A lone phenylalanine sits on a strand of our target, the only aromatic residue in a site otherwise built from helices and loops and rich in glutamate. The target is an MmcQ/YjbR family DNA-binding protein from Actinomadura, and the binder is a nanobody.

Here is the target sequence, which may be one domain of the protein: MDEKETERRKARLTEICTGLPEATSEPSGHGPHIVYRARKKTFAWYIDNHHGDDRVALWVKVTLDEQEALVGSDPERFYRAPYMGQHGWVAVRLDLPDVDWEEITELVTESYRLLAPKRLVAQLPA

And here is the starting nanobody: QVQLVESGGGMVQPGGSLRLSCAASGFTFSKHLMSWVRRAPGKGPEWVSVIGGRRGRTSYADSVEGRFTISRDNAKNTLYLQMNSLKPEDTALYYCARGFFRTPRRARYWGQGTQVTVSS

A model of the two together, with the target as the first chain:
């Protein structure tokens, strides 16, 4: 995937994430990673080339049962997030030819519902 | 416009079998994960099974593994659930859904559901 498309996808993910109530983005670590938070609660990461894996991914929180089902049914797109997988974090590839941005929006929003303060979650559409 | 229409429900005795179908239209069926979700009387939605679009890999809830088989026919835009060795606890309204989420508000597209009733 070329660098222009990578930057477009990063920007689009950031727009989705920061469109949620009181969500912010900031650089994470020394690489081109981005962390997305609602107040003090991290609900997503944009991860580029984690430990040399040559992947671009979104990390989000799901339930453990959802993680197992996603990874089991579509392992080319979904994998357990390193170090965080036992806590329900799943990685979704953003570097494959077809990215389903409606699916990405749903995954980000549901991670936000699990982790953000209830007062902010109440501002989301039902 | 996305449409999902379930069919094939009915009444069966314990140990019986049913095959559910879901006719899909309004989207590129073969590119999407597809799920079966059920709602038993007085209970919230329960995920049953999911099938991948490209390779058709499957995953099942523990309560149905070994008894139910999800499949798809991408040429006919149809999702299936073969249900064998049915038990009274399988009684529920069964929904076809595009994508995978365990609750109705997270699945953006649902069918109307088809009723399965397992009783003596």

Every structure we discuss is computed, as is every call on whether binding rises, falls or holds; nothing is measured. Numbering runs sequentially along each chain, without an antibody scheme.

At the outset, the binder's Trp47, Val50 and Ser59 gather around target Ala69, while arginines in its third binding loop, CDR3, pair with target Glu102, Glu106 and Glu110. Each mutant is compared with the best design so far, which we call the baseline.

We begin in CDR3 with F100V/R102L/P104R. Binder Phe100 rests against target Glu66, Ala69 and Leu70, Arg102 leans on that same glutamate, and Pro104 has no lasting partner. The predicted affinity of this mutant exceeds that of the starting design, so it becomes the baseline. The nanobody shifts on the target. Val100 keeps Ala69 and Leu70, Leu102 only grazes Glu66, and Arg104 forms salt bridges with target Glu66 and Glu110, hydrogen bonds to the Glu110 backbone and lies against Leu114. An arginine among acids plausibly helps, but this mutant alone cannot divide the credit among its substitutions.

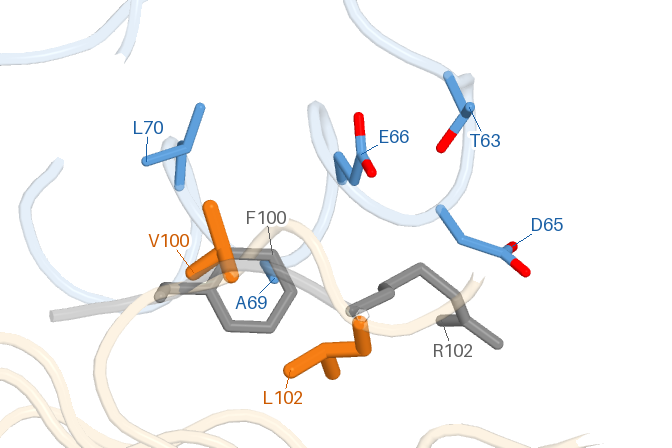
F100V/R102L is shown near target Glu66, Ala69 and Leu70, with old side chains in gray, new ones in orange and target residues in blue. Each close-up shows one of several predicted models, with close polar atoms joined by dashes; the discussion ignores those that don't recur across predictions.

Next comes F101H. In the baseline, binder Phe101 spreads across target Val62, Glu66, Glu106, Leu107 and Glu110. For modelled binding, the substitution is inconsequential, and we keep the phenylalanine. Histidine retains only Glu110, while binder Leu102 settles against Glu66 and binder Arg106 trades target Ala126 for Arg113. Those adjustments may offset the lost packing.

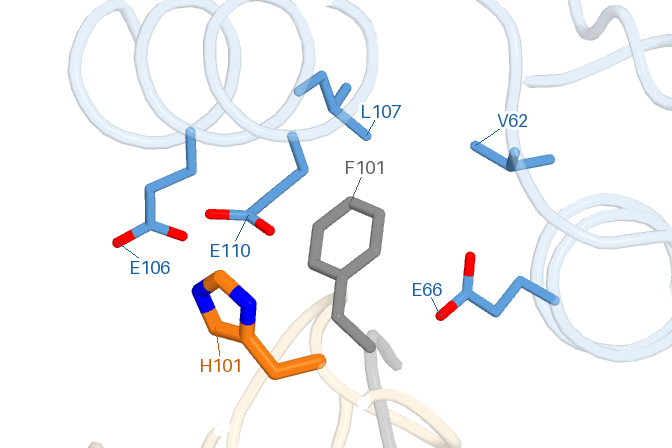
F101H is shown with target Val62, Glu66, Glu106, Leu107 and Glu110.

R57S takes us to CDR2, where binder Arg57 lies against target Ser73 and Pro75. The computed verdict is neutral for binding, and the baseline stands. Serine still reaches Ser73 but lets go of Pro75. The arginine has no salt bridge here, which may be why its charge is dispensable even against so acidic a target.

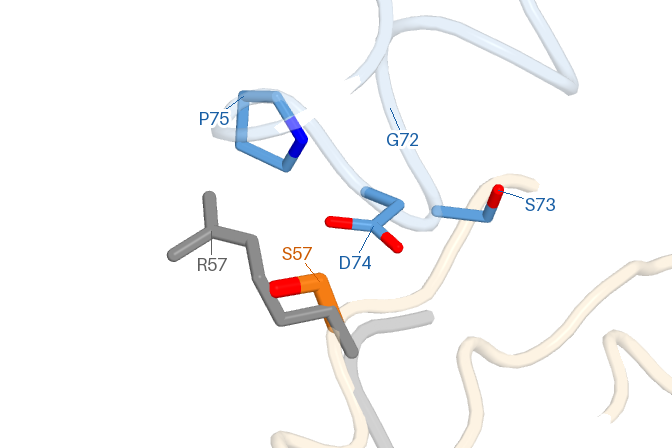
R57S is shown beside the target stretch from Gly72 to Pro75.

Also in CDR2 is V50H, which replaces a valine nestled against target Ala69 and Ser73. This is a predicted loss for binding, so valine stays. The mutant cannot be placed reliably on the target, leaving us no new contacts to read. One reasonable guess is that a larger, polar ring fits poorly where the two proteins approach closely.

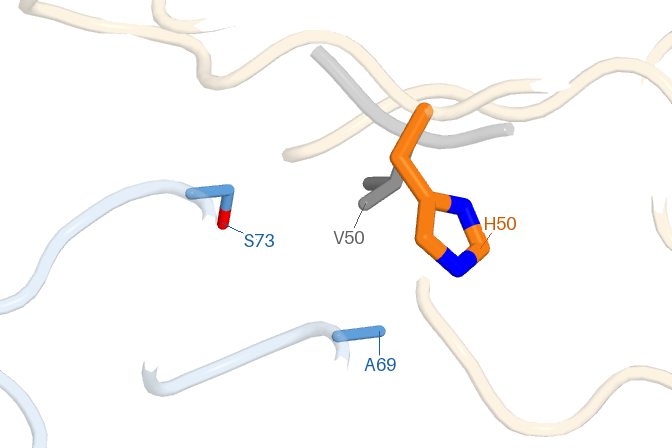
V50H is shown with target Ala69 and Ser73.

Now consider R105L, in CDR3, where binder Arg105 makes a salt bridge with target Glu106. Relative to the baseline, the mutant is expected to be an equivalent binder, and it is not carried forward. Leucine finds no stable contact, and binder Phe101 slips off target Val62. Binder Arg98 also pairs with Glu106, so the lost bridge may be redundant.

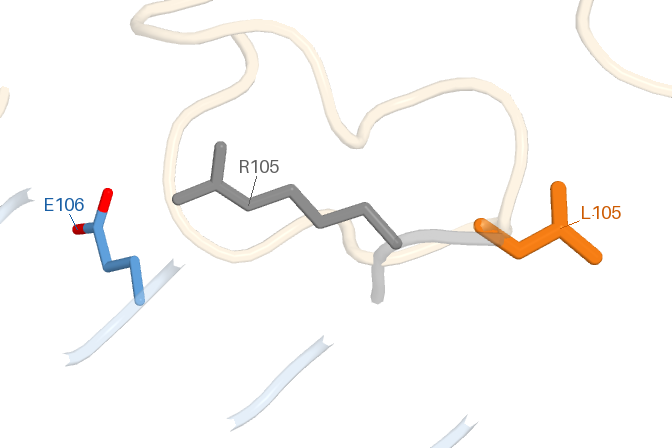
R105L is shown with target Glu106.

V100Y/F101Y/L102N changes three neighbours together. Binder Val100 sits on target Ala69 and Leu70, Phe101 covers the patch around target Leu107, and Leu102 brushes target Glu66. What this produces in the model is weaker binding, and the baseline is unchanged. No trustworthy arrangement of the complex emerges. Crowding by tyrosine or the burial of new polar groups could be responsible, but we cannot single out a substitution.

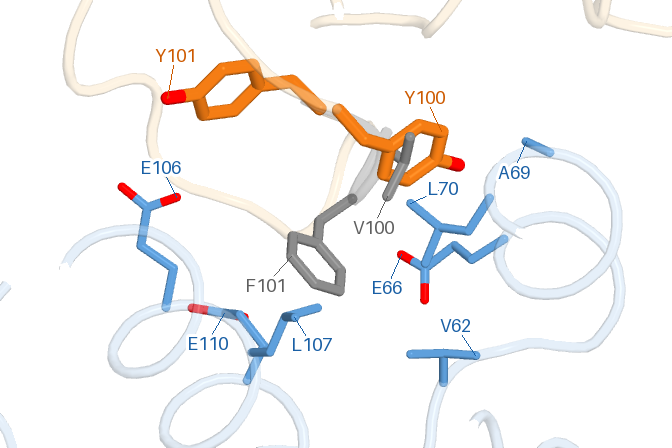
V100Y/F101Y is shown with target residues including Glu66, Ala69, Leu70 and Leu107.

With F101L/L102I we start again from the broad contact of binder Phe101 and the glancing one between Leu102 and target Glu66. The predicted affinity about equals that of the baseline, which we retain. Leu101 touches target Glu66, Glu106, Leu107 and Glu110, missing only Val62. Ile102 remains marginal, and binder Thr103 gains a hydrogen bond to Glu66. Position 101 apparently does not need an aromatic ring to cover this surface.

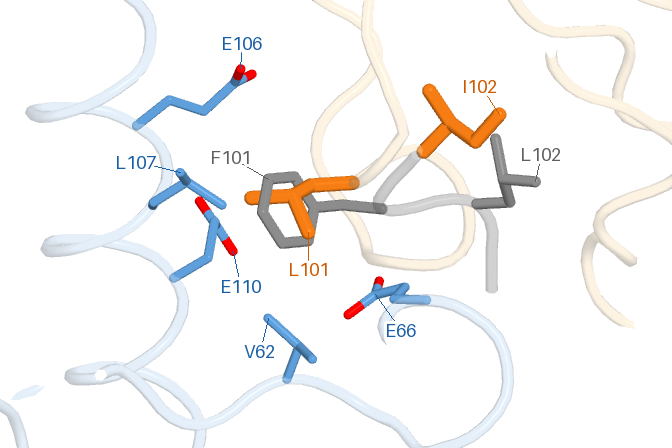
F101L/L102I is shown with target Val62, Glu66, Glu106, Leu107 and Glu110.

Let us move to CDR1 for H32K. Binder His32 only just reaches target Glu102. The substitution is predicted to benefit binding, and it joins the baseline. Lys32 forms salt bridges with target Asp100 and Glu102, and farther away binder Arg105 picks up a bridge to Glu110. Histidine is mostly uncharged at neutral pH, whereas lysine carries a full positive charge on a long, flexible chain, which likely suits this pair of acids.

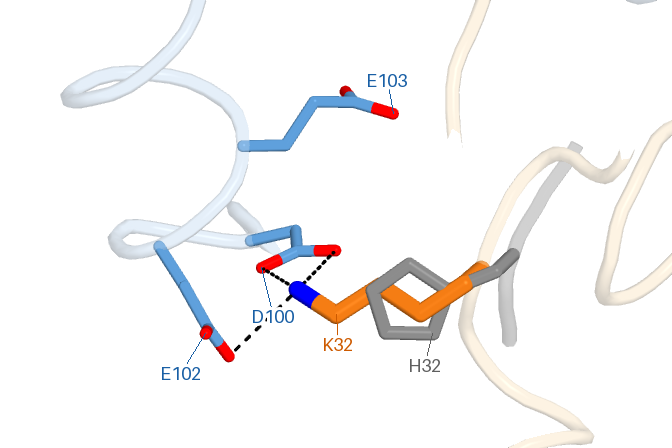
H32K is shown with target Asp100, Glu102 and Glu103.

Back in CDR3, we have T103S/R106H. Binder Thr103 skims target Glu66, and Arg106 has no consistent partner in this baseline. The computed verdict is stabilizing for binding, and both substitutions go forward. His106 lies against target Glu110 and hydrogen bonds to it, while Ser103 touches it lightly. Binder Trp47 gains contact with target Glu68, and Val100 with Glu66, although Arg104 gives up its Glu66 bridge, its backbone hydrogen bond and its contact with Leu114. The histidine is a tempting explanation, but the serine may also help the loop resettle, and neither is tested alone.

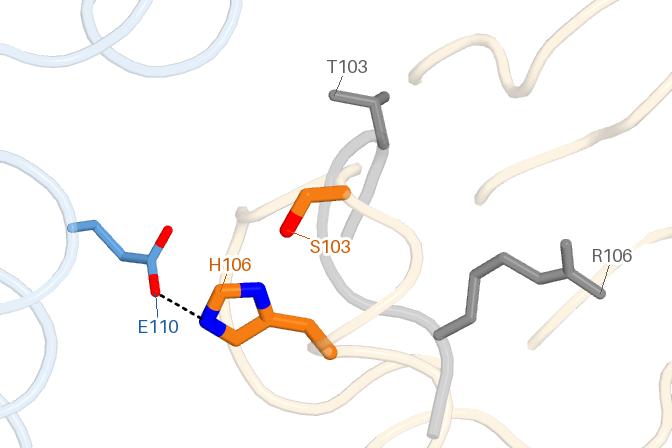
T103S/R106H is shown with target Glu110, the old binder laid onto the new pose.

L33I brings us to that lone phenylalanine, because binder Leu33, in CDR1, rests on target Phe78. Relative to the baseline, the mutant is predicted to be a better binder, and we adopt it. Ile33 keeps Phe78 and adds target Ser73. The two side chains are isomers, so the gain probably comes from shape, with a branch nearer the backbone filling this space more snugly.

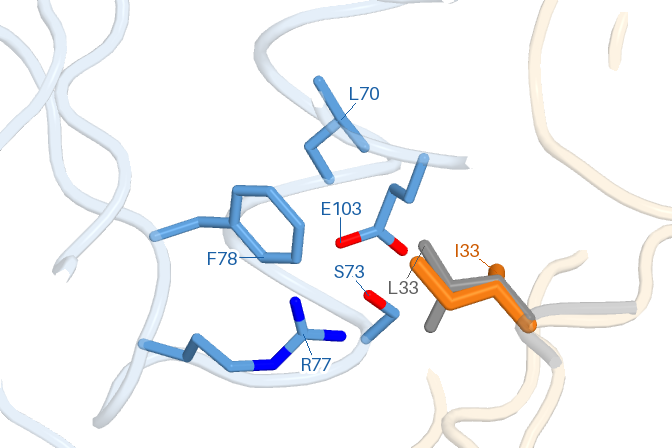
L33I is shown with target Leu70, Ser73, Arg77, Phe78 and Glu103.

V100F restores the starting residue at a position where valine now contacts target Glu66, Ala69 and Leu70. What it produces is much weaker predicted binding, and valine remains. Phe100 touches Glu66 and Leu70 and reaches target Leu107, but loses Ala69. The contacts alone hardly explain so large a drop; perhaps the ring is too bulky for the loop to sit close to the helix. This suggests, without proving, that F100V contributed to the first mutant's gain.

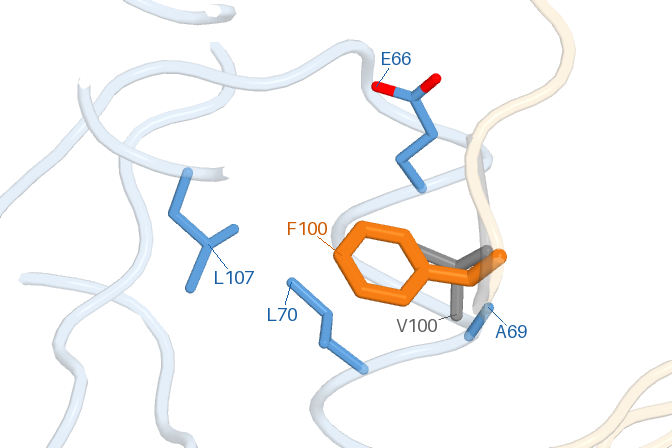
V100F is shown with target Glu66, Ala69, Leu70 and Leu107.

R57Q returns to binder Arg57, which by now leans only on target Pro75. The computed affinity roughly matches that of the baseline, so arginine stays. Glutamine makes the same contact, consistent with a position that asks for no particular charge.

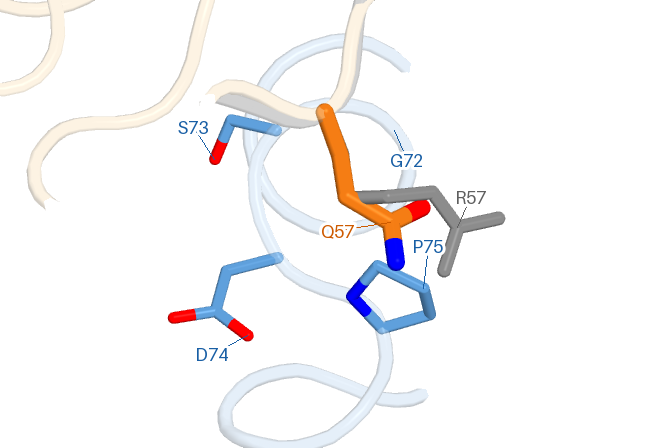
R57Q is shown with target Gly72, Ser73, Asp74 and Pro75.

K32H puts histidine back where binder Lys32 bridges to target Asp100 and Glu102. For modelled binding this is harmful, and we keep lysine. His32 again makes only faint contact with Glu102, and binder Arg98 loses its bridge to target Glu106. Having seen the exchange in both directions, we have good grounds to infer that charge pairing matters here.

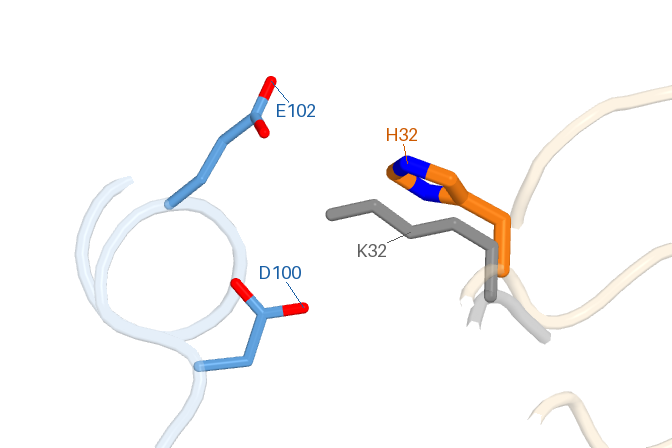
K32H is shown with target Asp100 and Glu102.

V100L adds a single carbon to the binder side chain that sits on target Glu66, Ala69 and Leu70. It is a large predicted loss for binding, and the baseline holds. Leu100 keeps Ala69 and Leu70 but not Glu66, and binder Ile33 parts from target Ser73. Leucine and phenylalanine are both hydrophobic and both fare badly, so valine's compact, beta-branched shape is probably what counts.

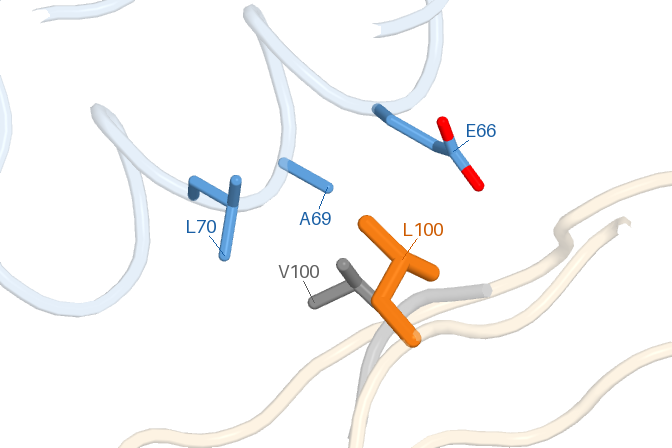
V100L is shown with target Glu66, Ala69 and Leu70.

In L102F, the binder leucine being replaced hydrogen bonds to target Glu66 through its backbone. Relative to the baseline, the mutant is modelled as an equivalent binder, and we leave it aside. Phe102 lies across target Asp65, Glu66 and Ala69, but binder Val100 and Phe101 both lose touch with Glu66. The new packing seems to be paid for by the neighbours.

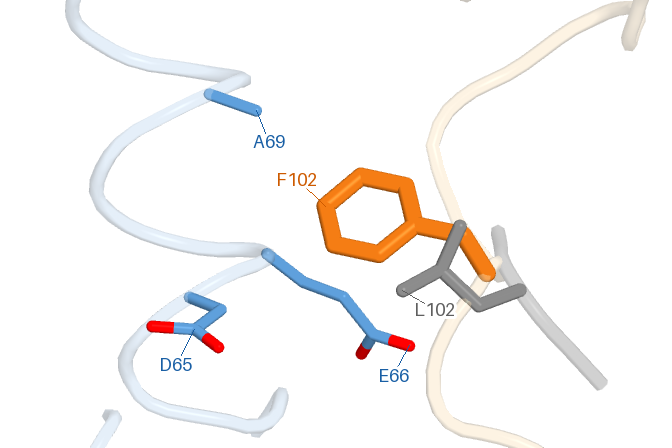
L102F is shown with target Asp65, Glu66 and Ala69.

R57S/F101L alters two loops at once. Binder Arg57 contacts target Pro75, and Phe101 contacts target Glu66, Glu106, Leu107 and Glu110. What the pair produces is essentially unaltered predicted binding, so the baseline stays. Ser57 hydrogen bonds to the backbone of target Gly72, and its own backbone bonds to that of Ser73. Leu101 keeps the phenylalanine's partners, while binder Val100 loses Glu66 and His106 loses its hydrogen bond to Glu110. Gains and losses may cancel, in keeping with the tolerance both positions showed earlier.

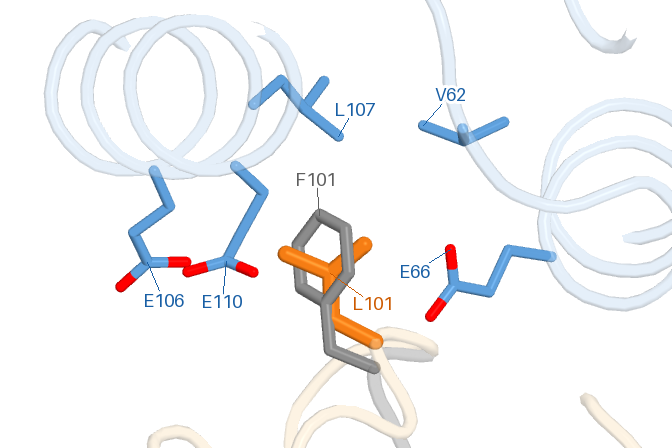
F101L is shown with target Val62, Glu66, Glu106, Leu107 and Glu110.

The best design overall therefore carries H32K/L33I/F100V/R102L/T103S/P104R/R106H. It is predicted to bind far better than the starting nanobody, and its interface is modelled with confidence.

Here is its sequence: QVQLVESGGGMVQPGGSLRLSCAASGFTFSKKIMSWVRRAPGKGPEWVSVIGGRRGRTSYADSVEGRFTISRDNAKNTLYLQMNSLKPEDTALYYCARGVFLSRRHARYWGQGTQVTVSS

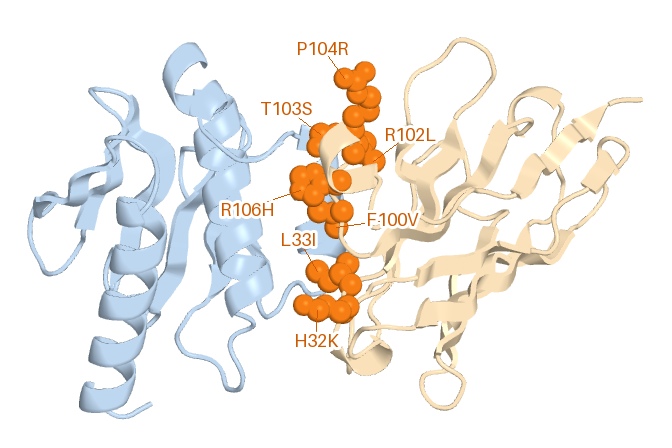
The whole final complex is shown with the target in pale blue, the binder in pale orange and the side chains that differ from the start as orange spheres.

So what does this target want from a binder? The predictions favor closely fitted hydrophobic side chains over target Ala69, Leu70, Ser73 and Phe78: valine at binder position 100 above all, with isoleucine at 33 and valine at 50. Around them they favor partners for the target's acids, most clearly Lys32 facing Asp100 and Glu102. Binder Arg98 bridges to target Glu102 and Glu106, and His106 meets Glu110, though neither one's contribution is isolated.

There is latitude elsewhere on the binder. Position 101 accepts phenylalanine, leucine or histidine, position 102 accepts leucine, isoleucine or phenylalanine, and the arginines at 57 and 105 appear replaceable in the designs where they were changed. What the predictions tell us to avoid is a larger side chain at 100, even leucine, and histidine at 50 or 32. On this acidic surface, they reward positive charge where it is well placed, and a compact fit against the helix that carries Ala69.